# Design review: an antibody Fv against ClpS

The target was the bacterial ATP-dependent Clp protease adapter protein ClpS.

Target sequence: MSIKDLTIEKTKTRLKEPKKYKVVMYNDDFTPMDFVVYILVNIFRKKHDDATNIMMKVHKEGSAVVGTYSYDIAVTKVEKANFLAKEEGFPFKIKVQEA

Starting Fv, numbered sequentially along each chain: VH: EVQLVQSGAEVKKPGASVKVSCKASGYTLTDHTMYWVRQAPGQGLEWIGEIWPFDDYSNFNEKFKSRATLTVDTSTSTAYLELSSLRSEDTAVYYCARGFKFDYWGQGTLVTVSS VL: DIQMTQSPSSLSASVGDRVTITCKASQNIERSLAWFQQKPGKAPKGLIYSASRLHSGVPSRFSGSGSGTDFTLTISSLQPEDFATYYCQQQFVLPITFGQGTKVEIK

Backbone model:
């Protein structure tokens, strides 16, 4: 087996791995902590204690990674979160980023 | 207009099960968490659990976790609480409520457990 | 579990009085505190969420304040329709827990 064959096999294996996307939540001074925790538990399936910790990190550091997902899952979760925030009139910001 | 309409009063014997319904109208059931809360006569409010109807994700008060089941039927826009192995202490008014700030409540369902 | 303790358990006041109800959490709940009003035979009704934010349609005579462990509901000028039992609630930590209630009676 040549060095080329090993390189080709590594490239094929690497190309089979799905890209991952991170969901990042951003701080704002208006959106209540209750809403943030609600989103993290119910849309992102965080345990309540973990949701509280992420919420506090967003508050202290300005942003935090909520989770890492495939593109379609990340977009779906972000769209539901933005729908709920819009319904309440909150300036809540949450975005999909390449990991 | 959002409304939560619950099933009628129930009388049960100890050891039986009860299934309380909560029919939602005026919004899409899968958009909001549904909470279940009860109130024993002359007593305060006690949280039983919650369900996110979009994917049936639930959290329970540990006190009820072994006996309570939360389900939804999206085709009828109805949430259900089932409580098994009933005891006299389970006599209470059972409420459904919606959303992170509990902004809408059902009218309550009295469940009486007596011999 | 976070214990929520209300004071007083009951009170009597006249129409027009300023009424203050307190709620103490057994540990820090930040501002994750709600207030509910319940009249006999009725479901609870939300008044305040996130410690100080009014629910839609709630009269401006209701206000909430506090953070951490000590919270206050104030009715600036008591009206006849404010005769009810009031509950505080936290959802910072599961299980969600409620105060034992404060019954407000009008003289």
């Amino acid at each position: 087996m040549s060095i080329k064959d090993l390189t080709i096999e590594k490239t094929k294996t690497r190309l089979k791995e799905p890209k991952k996307y991170k969901v990042v939540m951003y701080n704002d001074d208006f959106t209540p902590m209750d809403f943030v925790v609600y989103i993290l538990v119910n849309i992102f399936r965080k345990k309540h204690d973990d949701a509280t910790n992420i919420m506090m990190k967003v508050h202290k550091e300005g942003s935090a990674v909520v989770g890492t997902y495939s593109y379609d899952i990340a977009v779906t979760k972000v769209e539901k979160a933005n729908f709920l925030a819009k319904e309440e009139g909150f300036p809540f910001k949450i975005k999909v980023q390449e990991a | 207009e959002v409304q939560l309409v619950q099933s009628g009063a129930e009388v049960k014997k100890p050891g039986a099960s009860v299934k309380v319904s909560c029919k939602a109208s005026g919004y899409t059931l899968t958009d909001h968490t549904m909470y279940w809360v009860r109130q024993a006569p002359g007593q305060g409010l006690e949280w039983i659990g919650e369900i996110w109807p979009f994917d049936d994700y639930s959290n329970f008060n540990e006190k009820f976790k072994s006996r309570a089941t939360l389900t939804v039927d999206t085709s009828t826009s109805t949430a259900y609480l089932e409580l098994s192995s009933l005891r006299s202490e389970d006599t209470a008014v059972y409420y459904c409520a919606r959303g992170f700030k509990f902004d809408y409540w059902g009218q309550g369902t009295l469940v009486t457990v007596s011999s | 579990d976070i214990q929520m303790t209300q004071s007083p358990s009951s009170l009597s006041a006249s129409v027009g009085d300023r009424v203050t109800i307190t709620c103490k959490a057994s540990q820090n709940i930040e501002r994750s505190l709600a207030w509910f009003q319940q009249k006999p035979g009725k479901a609870p009704k939300g008044l305040i969420y996130s410690a100080s934010r009014l629910h839609s349609g709630v009269p401006s005579r209701f206000s909430g304040s506090g953070s951490g462990t000590d919270f206050t509901l104030t009715i600036s000028s008591l009206q006849p329709e404010d005769f009810a039992t009031y509950y505080c609630q936290q959802q910072f930590v599961l299980p969600i827990t409620f105060g034992q209630g404060t019954k407000v009676e009008i003289k």

All structures and binding effects described here came from computation, not measurement.

## Step 1: heavy Tyr57→His

Heavy Tyr57, in CDR-H2, lay against target Val41 and Arg45. With histidine there, predicted binding was essentially unchanged, and the starting design remained the incumbent. The smaller ring kept only the Arg45 contact. Heavy Trp52 lost target Tyr38, while heavy Phe54 reached target Thr76 and light Val93 reached target His48, so gains and losses may have cancelled.

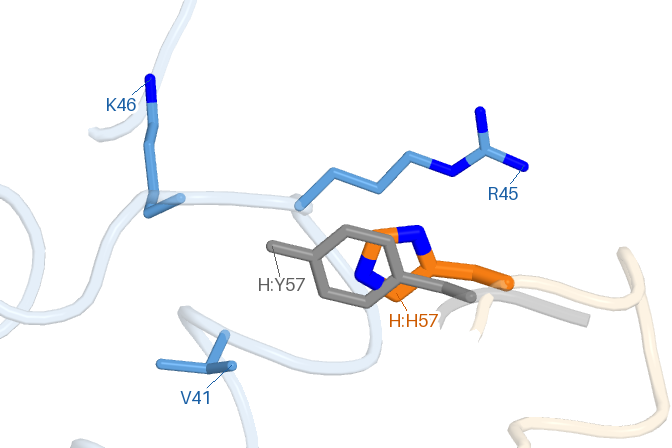
Heavy Tyr57→His is shown near target Val41, Arg45 and Lys46, with the old side chain gray, the new one orange and target residues blue. Only one of the repeated predictions is pictured each time, with dashes for its possible hydrogen bonds; the text counts only contacts that most of the models share.

## Step 2: heavy Thr33→Ala

In CDR-H1, heavy Thr33 rested on target Tyr38 and hydrogen-bonded to both it and Asn42. The calculation favored alanine, and this variant became the incumbent. Ala33 gave up the side-chain hydrogen bonds but retained the packing and a backbone bond to Tyr38. At target Asp34, light Gln91 gained a contact and light Ser50 lost a hydrogen bond. The threonine hydroxyl may not have repaid the cost of burying it.

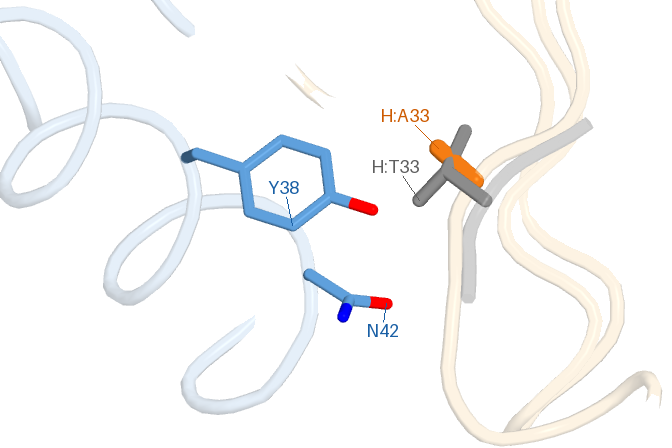
Heavy Thr33→Ala is shown with target Tyr38 and Asn42.

## Step 3: light Tyr49→Trp

The framework residue light Tyr49 only grazed target Pro32. Tryptophan was expected to reduce affinity sharply and was not kept. Its larger ring packed against target Pro32 and Phe90, and light Glu30 gained contact with target Met33. These added contacts did not explain the loss.

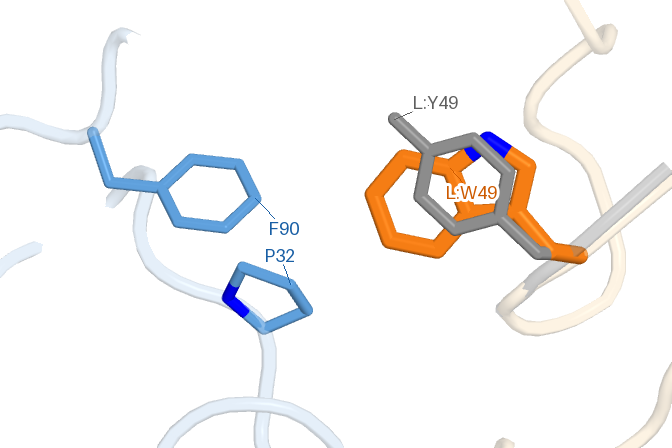
Light Tyr49→Trp is shown with target Pro32 and Phe90.

## Step 4: heavy Tyr35→Trp and Phe100→Trp

Heavy Tyr35 in CDR-H1 touched target Tyr38, while heavy Phe100 in CDR-H3 sat among target Asp34, Phe35, Tyr38, Glu88 and Phe90. The two tryptophans left predicted binding about the same, so the incumbent stood. Trp100 kept those neighbors, added target Pro32 and hydrogen-bonded to Glu88, whereas heavy Trp35 made no lasting contact. The site around heavy position 100 apparently accommodated a larger aromatic, though one mutation could have masked the other.

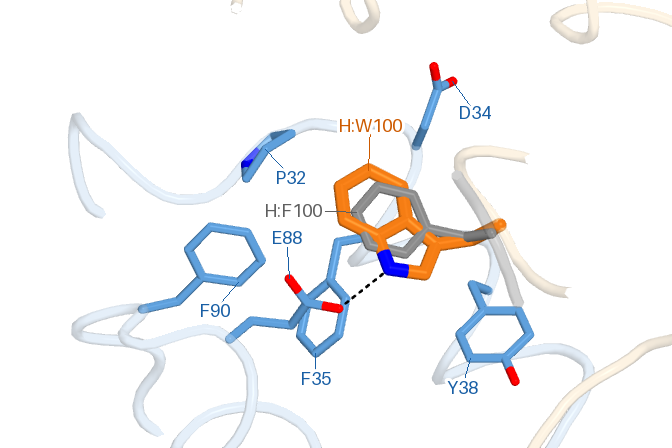
Heavy Phe100→Trp is shown among target Pro32, Asp34, Phe35, Tyr38, Glu88 and Phe90.

## Step 5: heavy His32→Trp

Heavy His32, in CDR-H1, formed a hydrogen bond with target Glu87. The calculation strongly disfavored tryptophan. The new residue traded that bond for packing against target Phe35, Tyr38, Leu84 and Glu88, plus a backbone bond to Tyr38. The Fv shifted, separating heavy Asp31 from target Phe83 and heavy Phe100 from Glu88, and breaking the backbone bond between light Phe92 and target His48. The bulky ring probably competed for surface that Phe100 already occupied.

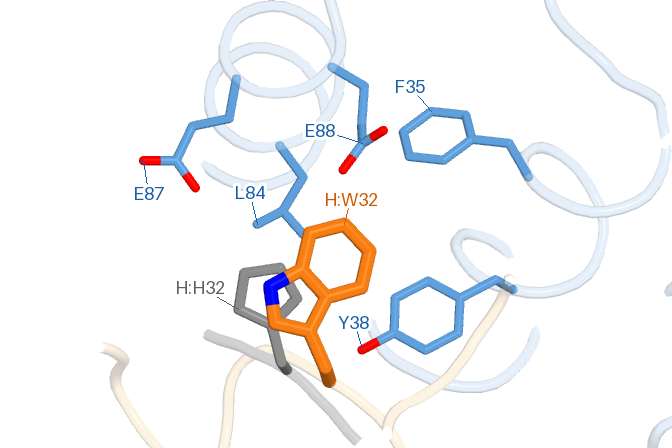
Heavy His32→Trp is shown with target Phe35, Tyr38, Leu84, Glu87 and Glu88.

## Step 6: light Ser50→Arg

Light Ser50, in CDR-L2, made only marginal contact with target Pro32 and Asp34. Arginine greatly reduced predicted binding and was discarded. The variant could not be placed reliably on the target, leaving its contacts unknown. Despite the nearby acid, there may have been too little room for so long a side chain.

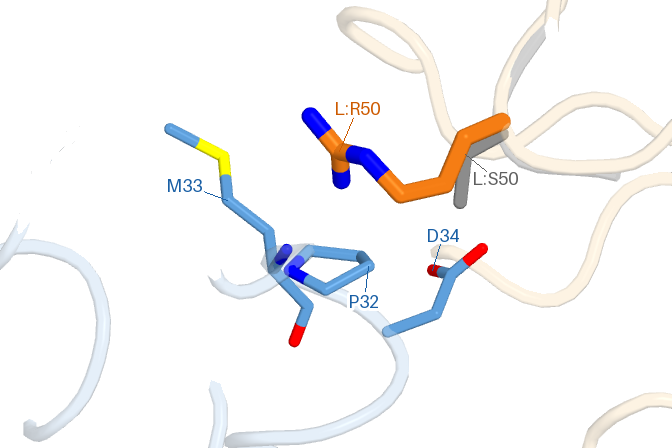
Light Ser50→Arg is overlaid on the incumbent's pose near target Pro32, Met33 and Asp34.

## Step 7: light Arg53→Met

Also in CDR-L2, light Arg53 hydrogen-bonded to the backbone of target Phe30 and leaned on Pro32. Methionine made no appreciable difference to predicted binding and was not adopted. It held no consistent target contact, although light Glu30 picked up target Met56. The arginine's interactions therefore seemed dispensable.

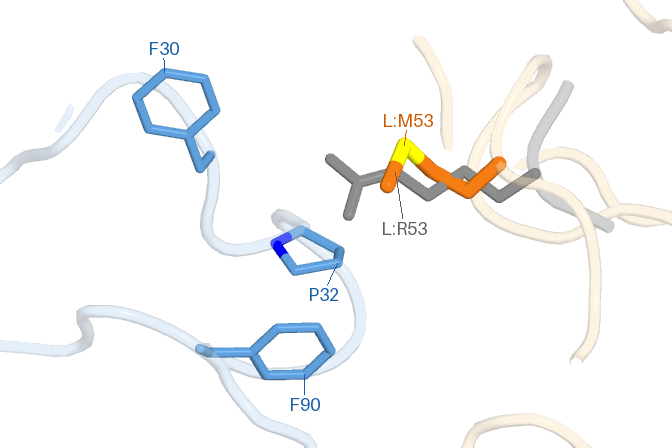
Light Arg53→Met is shown with target Phe30, Pro32 and Phe90.

## Step 8: light Phe92→Thr

Light Phe92, in CDR-L3, packed against target Thr52 and made a backbone hydrogen bond to target His48. Threonine was expected to reduce affinity, and phenylalanine stayed. Thr92 preserved the backbone bond but touched target Met33 instead of Thr52, and light Gln91 lost target Asp34. A small polar side chain probably covered this helical surface less well than the ring.

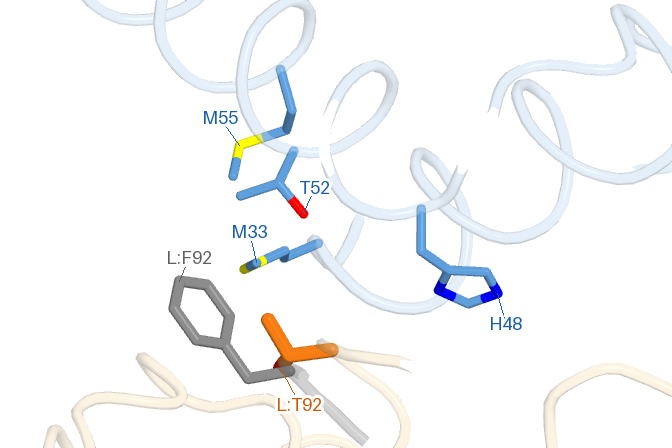
Light Phe92→Thr is shown with target Met33, His48, Thr52 and Met55.

## Step 9: heavy Asp55→Tyr

In CDR-H2, heavy Asp55 formed a salt bridge with target Arg45. Predicted binding fell steeply with tyrosine, leaving the incumbent in place. No dependable model of the complex emerged. Loss of the charge pair was a plausible cause, as was the added bulk.

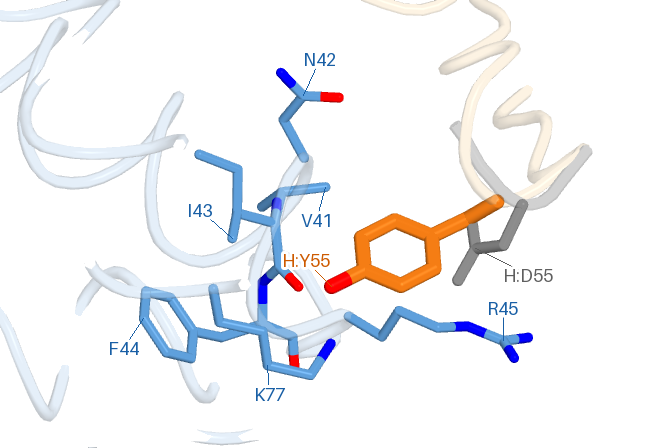
Heavy Asp55→Tyr is overlaid on the incumbent's pose near target Val41 through Arg45 and Lys77.

## Step 10: heavy Trp52→Ser and light Ser32→Lys

Heavy Trp52 in CDR-H2 covered target Tyr38 and Asn42, and light Ser32 in CDR-L1 hydrogen-bonded to target Asp34. This pair of mutations was strongly disfavored by the calculation. The Fv docked differently, with heavy Ser52 just brushing Asn42. Light Lys32 lay along target Asp29 through Pro32, bonding to the backbones of target Asp28 and Thr31. Either the missing ring or the long lysine could have upset the original arrangement.

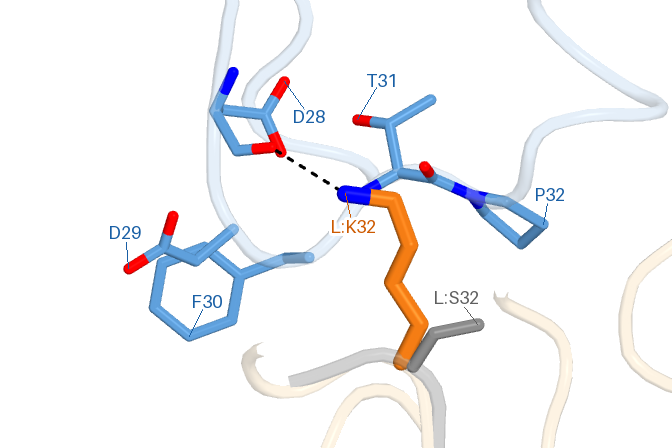
Light Ser32→Lys is shown near target Asp28 through Pro32, with the incumbent overlaid on the new pose.

## Step 11: heavy Gly99→Arg

Heavy Gly99, in CDR-H3, was only just in reach of target Tyr38. Arginine was expected to reduce affinity severely and was dropped. Its binding geometry was too uncertain to interpret. A large side chain may have crowded the interface or disturbed a loop shape that glycine allowed.

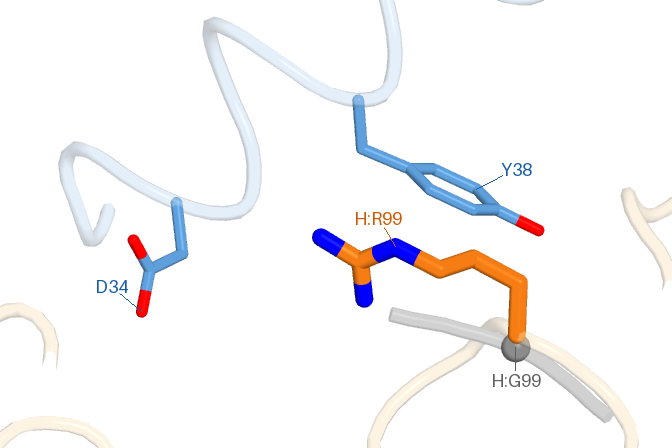
Heavy Gly99→Arg is overlaid on the incumbent's pose near target Asp34 and Tyr38.

## Step 12: heavy Tyr57→Glu and Phe100→Leu

In the incumbent, heavy Tyr57 touched target Val41, and heavy Phe100 contacted target Asp34, Phe35, Tyr38, Glu88 and Phe90. Replacing both rings greatly reduced predicted binding, and neither mutation was retained. The modelling gave no trustworthy placement. Leucine may have filled the aromatic site poorly, or glutamate may have been ill suited to Val41; the two effects could not be separated.

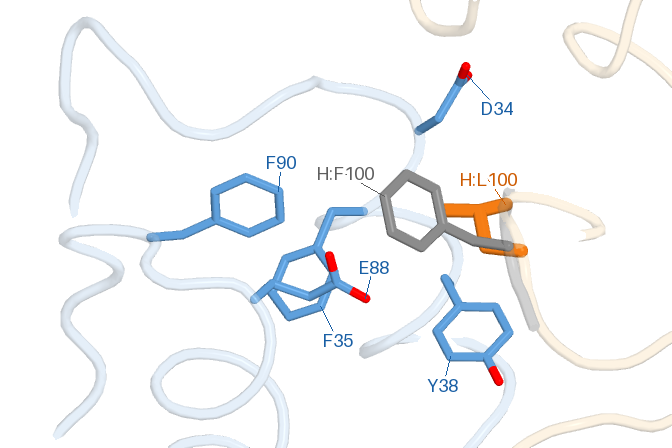
Heavy Phe100→Leu is overlaid on the incumbent's pose among target Asp34, Phe35, Tyr38, Glu88 and Phe90.

## Step 13: light Leu94→Asn

Light Leu94, in CDR-L3, rested against target His48. Asparagine was heavily disfavored by the calculation. It found no stable partner, heavy Ala33 lost its packing and backbone bond with target Tyr38, and light Ser32 lost its bond to target Asp34, although heavy Lys101 gained packing against target Glu88. These distant losses suggested that the hydrophobic leucine helped seat the whole Fv.

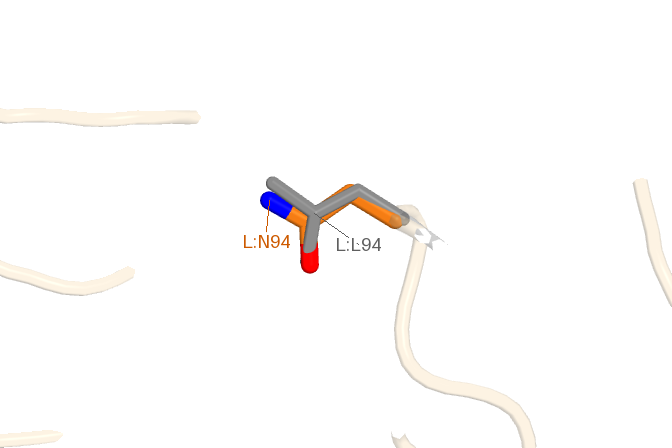
Light Leu94→Asn is shown with the incumbent overlaid on the new pose and no target residue near enough to draw.

## Step 14: heavy Asp55→Glu and Gly99→Tyr

Heavy Asp55 paired with target Arg45, while heavy Gly99 scarcely met target Tyr38. Together, the mutations reduced predicted binding, and the incumbent held. The longer Glu55 bridged to target Lys77 instead, and Tyr99 packed against Tyr38. The switch of partner or strain in CDR-H3 could have outweighed the added packing.

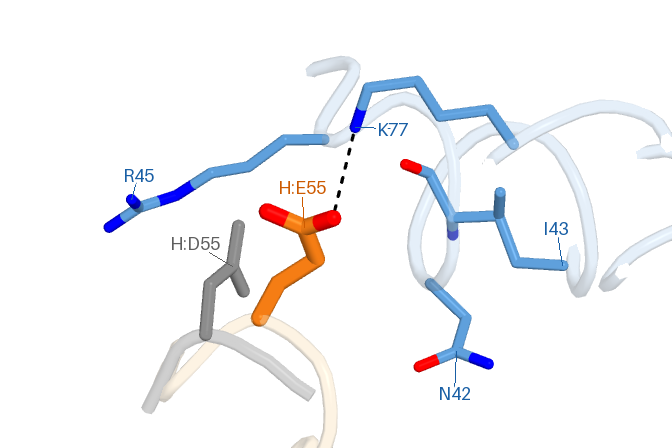
Heavy Asp55→Glu is shown with target Asn42, Ile43, Arg45 and Lys77.

## Step 15: heavy Trp52→Phe and Tyr57→His

Within CDR-H2, heavy Trp52 contacted target Tyr38 and Asn42, and heavy Tyr57 contacted target Val41. Predicted binding improved with the two smaller rings, and both joined heavy Ala33 in the new incumbent.

Phe52 kept the tryptophan's partners and added Val41. His57 hydrogen-bonded to the Val41 backbone and lay against target Asn42 and Arg45. Heavy Phe54 reached target Ile43, and heavy Asp31 exchanged contact with target Phe83 for a backbone bond to Asn42. The loop probably fitted the helix more closely. His57 alone had been neutral in step 1, hinting that Phe52 or the combination mattered, but that comparison predated Ala33, and Phe52 was never tested alone.

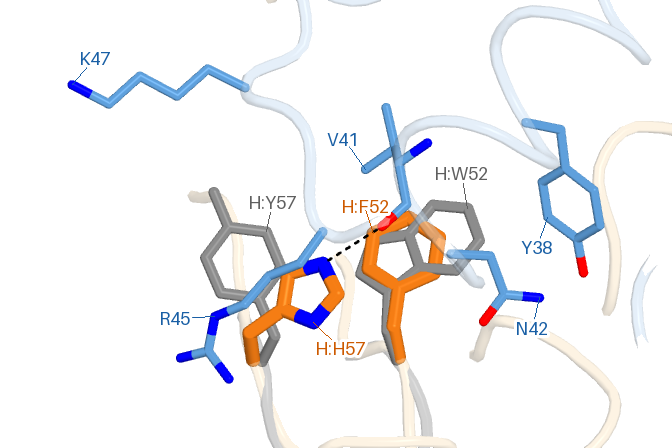
Heavy Trp52→Phe and Tyr57→His are shown with target Tyr38, Val41, Asn42, Arg45 and Lys47.

## Step 16: heavy Phe54→Tyr and light Ser50→Asp

Heavy Phe54 in CDR-H2 lay against target Ile43 and Lys80, and light Ser50 skimmed target Pro32 and Asp34. Predicted binding was effectively unchanged, so neither mutation was carried forward. Tyr54 kept the same partners, and Asp50 packed against Pro32. Both the added hydroxyl and the short acid appeared tolerable, at least together.

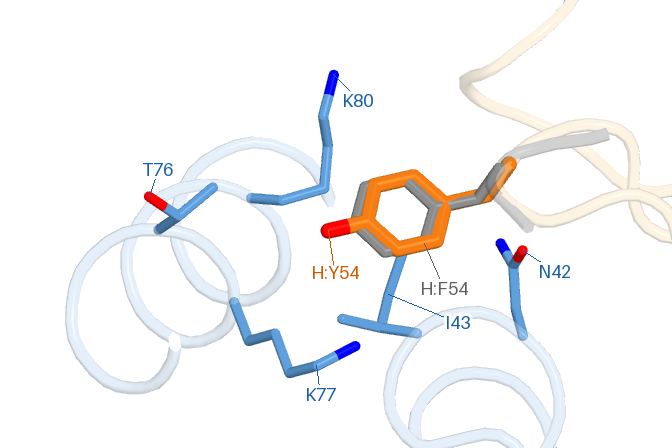
Heavy Phe54→Tyr is shown with target Asn42, Ile43, Thr76, Lys77 and Lys80.

## Step 17: heavy Gly99→Asp and Phe100→Asp

Heavy Gly99 bordered target Tyr38, and heavy Phe100 occupied the patch formed by target Asp34, Phe35, Tyr38, Glu88 and Phe90. The calculation strongly disfavored the two aspartates, and the incumbent was retained. No reliable bound structure was obtained. The pair probably sacrificed aromatic packing while bringing negative charge near the target's Asp34 and Glu88.

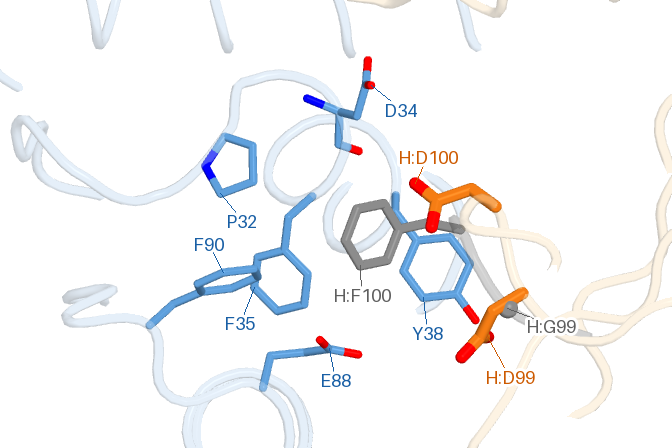
Heavy Gly99→Asp and Phe100→Asp are overlaid on the incumbent's pose near target Pro32, Asp34, Phe35, Tyr38, Glu88 and Phe90.

## The resulting design

The best design was the incumbent from step 15, carrying heavy Thr33→Ala, Trp52→Phe and Tyr57→His. Its predicted binding was greatly improved over the start, and its interface was modelled with confidence.

Final Fv: VH: EVQLVQSGAEVKKPGASVKVSCKASGYTLTDHAMYWVRQAPGQGLEWIGEIFPFDDHSNFNEKFKSRATLTVDTSTSTAYLELSSLRSEDTAVYYCARGFKFDYWGQGTLVTVSS VL: DIQMTQSPSSLSASVGDRVTITCKASQNIERSLAWFQQKPGKAPKGLIYSASRLHSGVPSRFSGSGSGTDFTLTISSLQPEDFATYYCQQQFVLPITFGQGTKVEIK

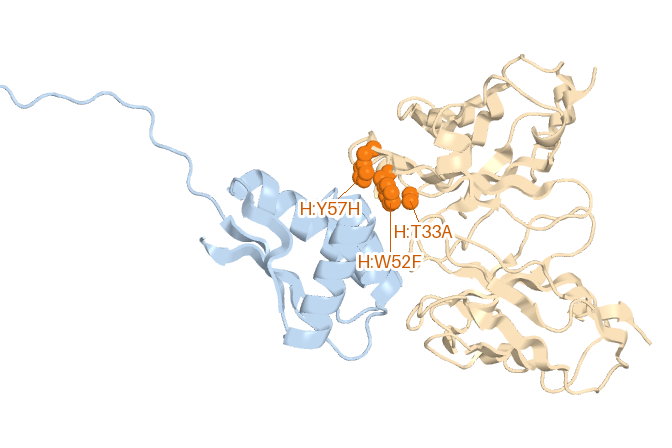
The whole final complex is shown with the target pale blue, the Fv pale orange and the side chains that differ from the start as orange spheres.

## What the predictions favored

The predictions favored a close fit along the target helix bearing Tyr38, Val41 and Asn42, provided by alanine at heavy 33 and the compact rings of heavy Phe52 and His57 together. Every retained mutation made a side chain smaller. Heavy 100 appeared to need an aromatic against target Phe35, Tyr38 and Phe90, although all its substitutions came paired with others.

Around this core, the favored design kept salt bridges from heavy Asp31, Asp55 and Lys101 to target Lys80, Arg45 and Glu88, respectively; of these, only Asp55 was probed. Heavy His32 hydrogen-bonded to target Tyr38 and Glu87, and light Ser32 to target Asp34. Hydrophobic light Phe92 and Leu94, against target Thr52 and His48, were preferred to polar replacements. Light Arg53 and heavy Phe54 seemed to allow some variation.

The calculations argued against large side chains at heavy 32 and 99 or light 50, against tryptophan at light 49, and against variants lacking a ring at heavy 52 or 100. Extra contacts alone were a poor guide: predicted affinity rose with modest trimming that preserved the aromatic core and its surrounding charge pairs.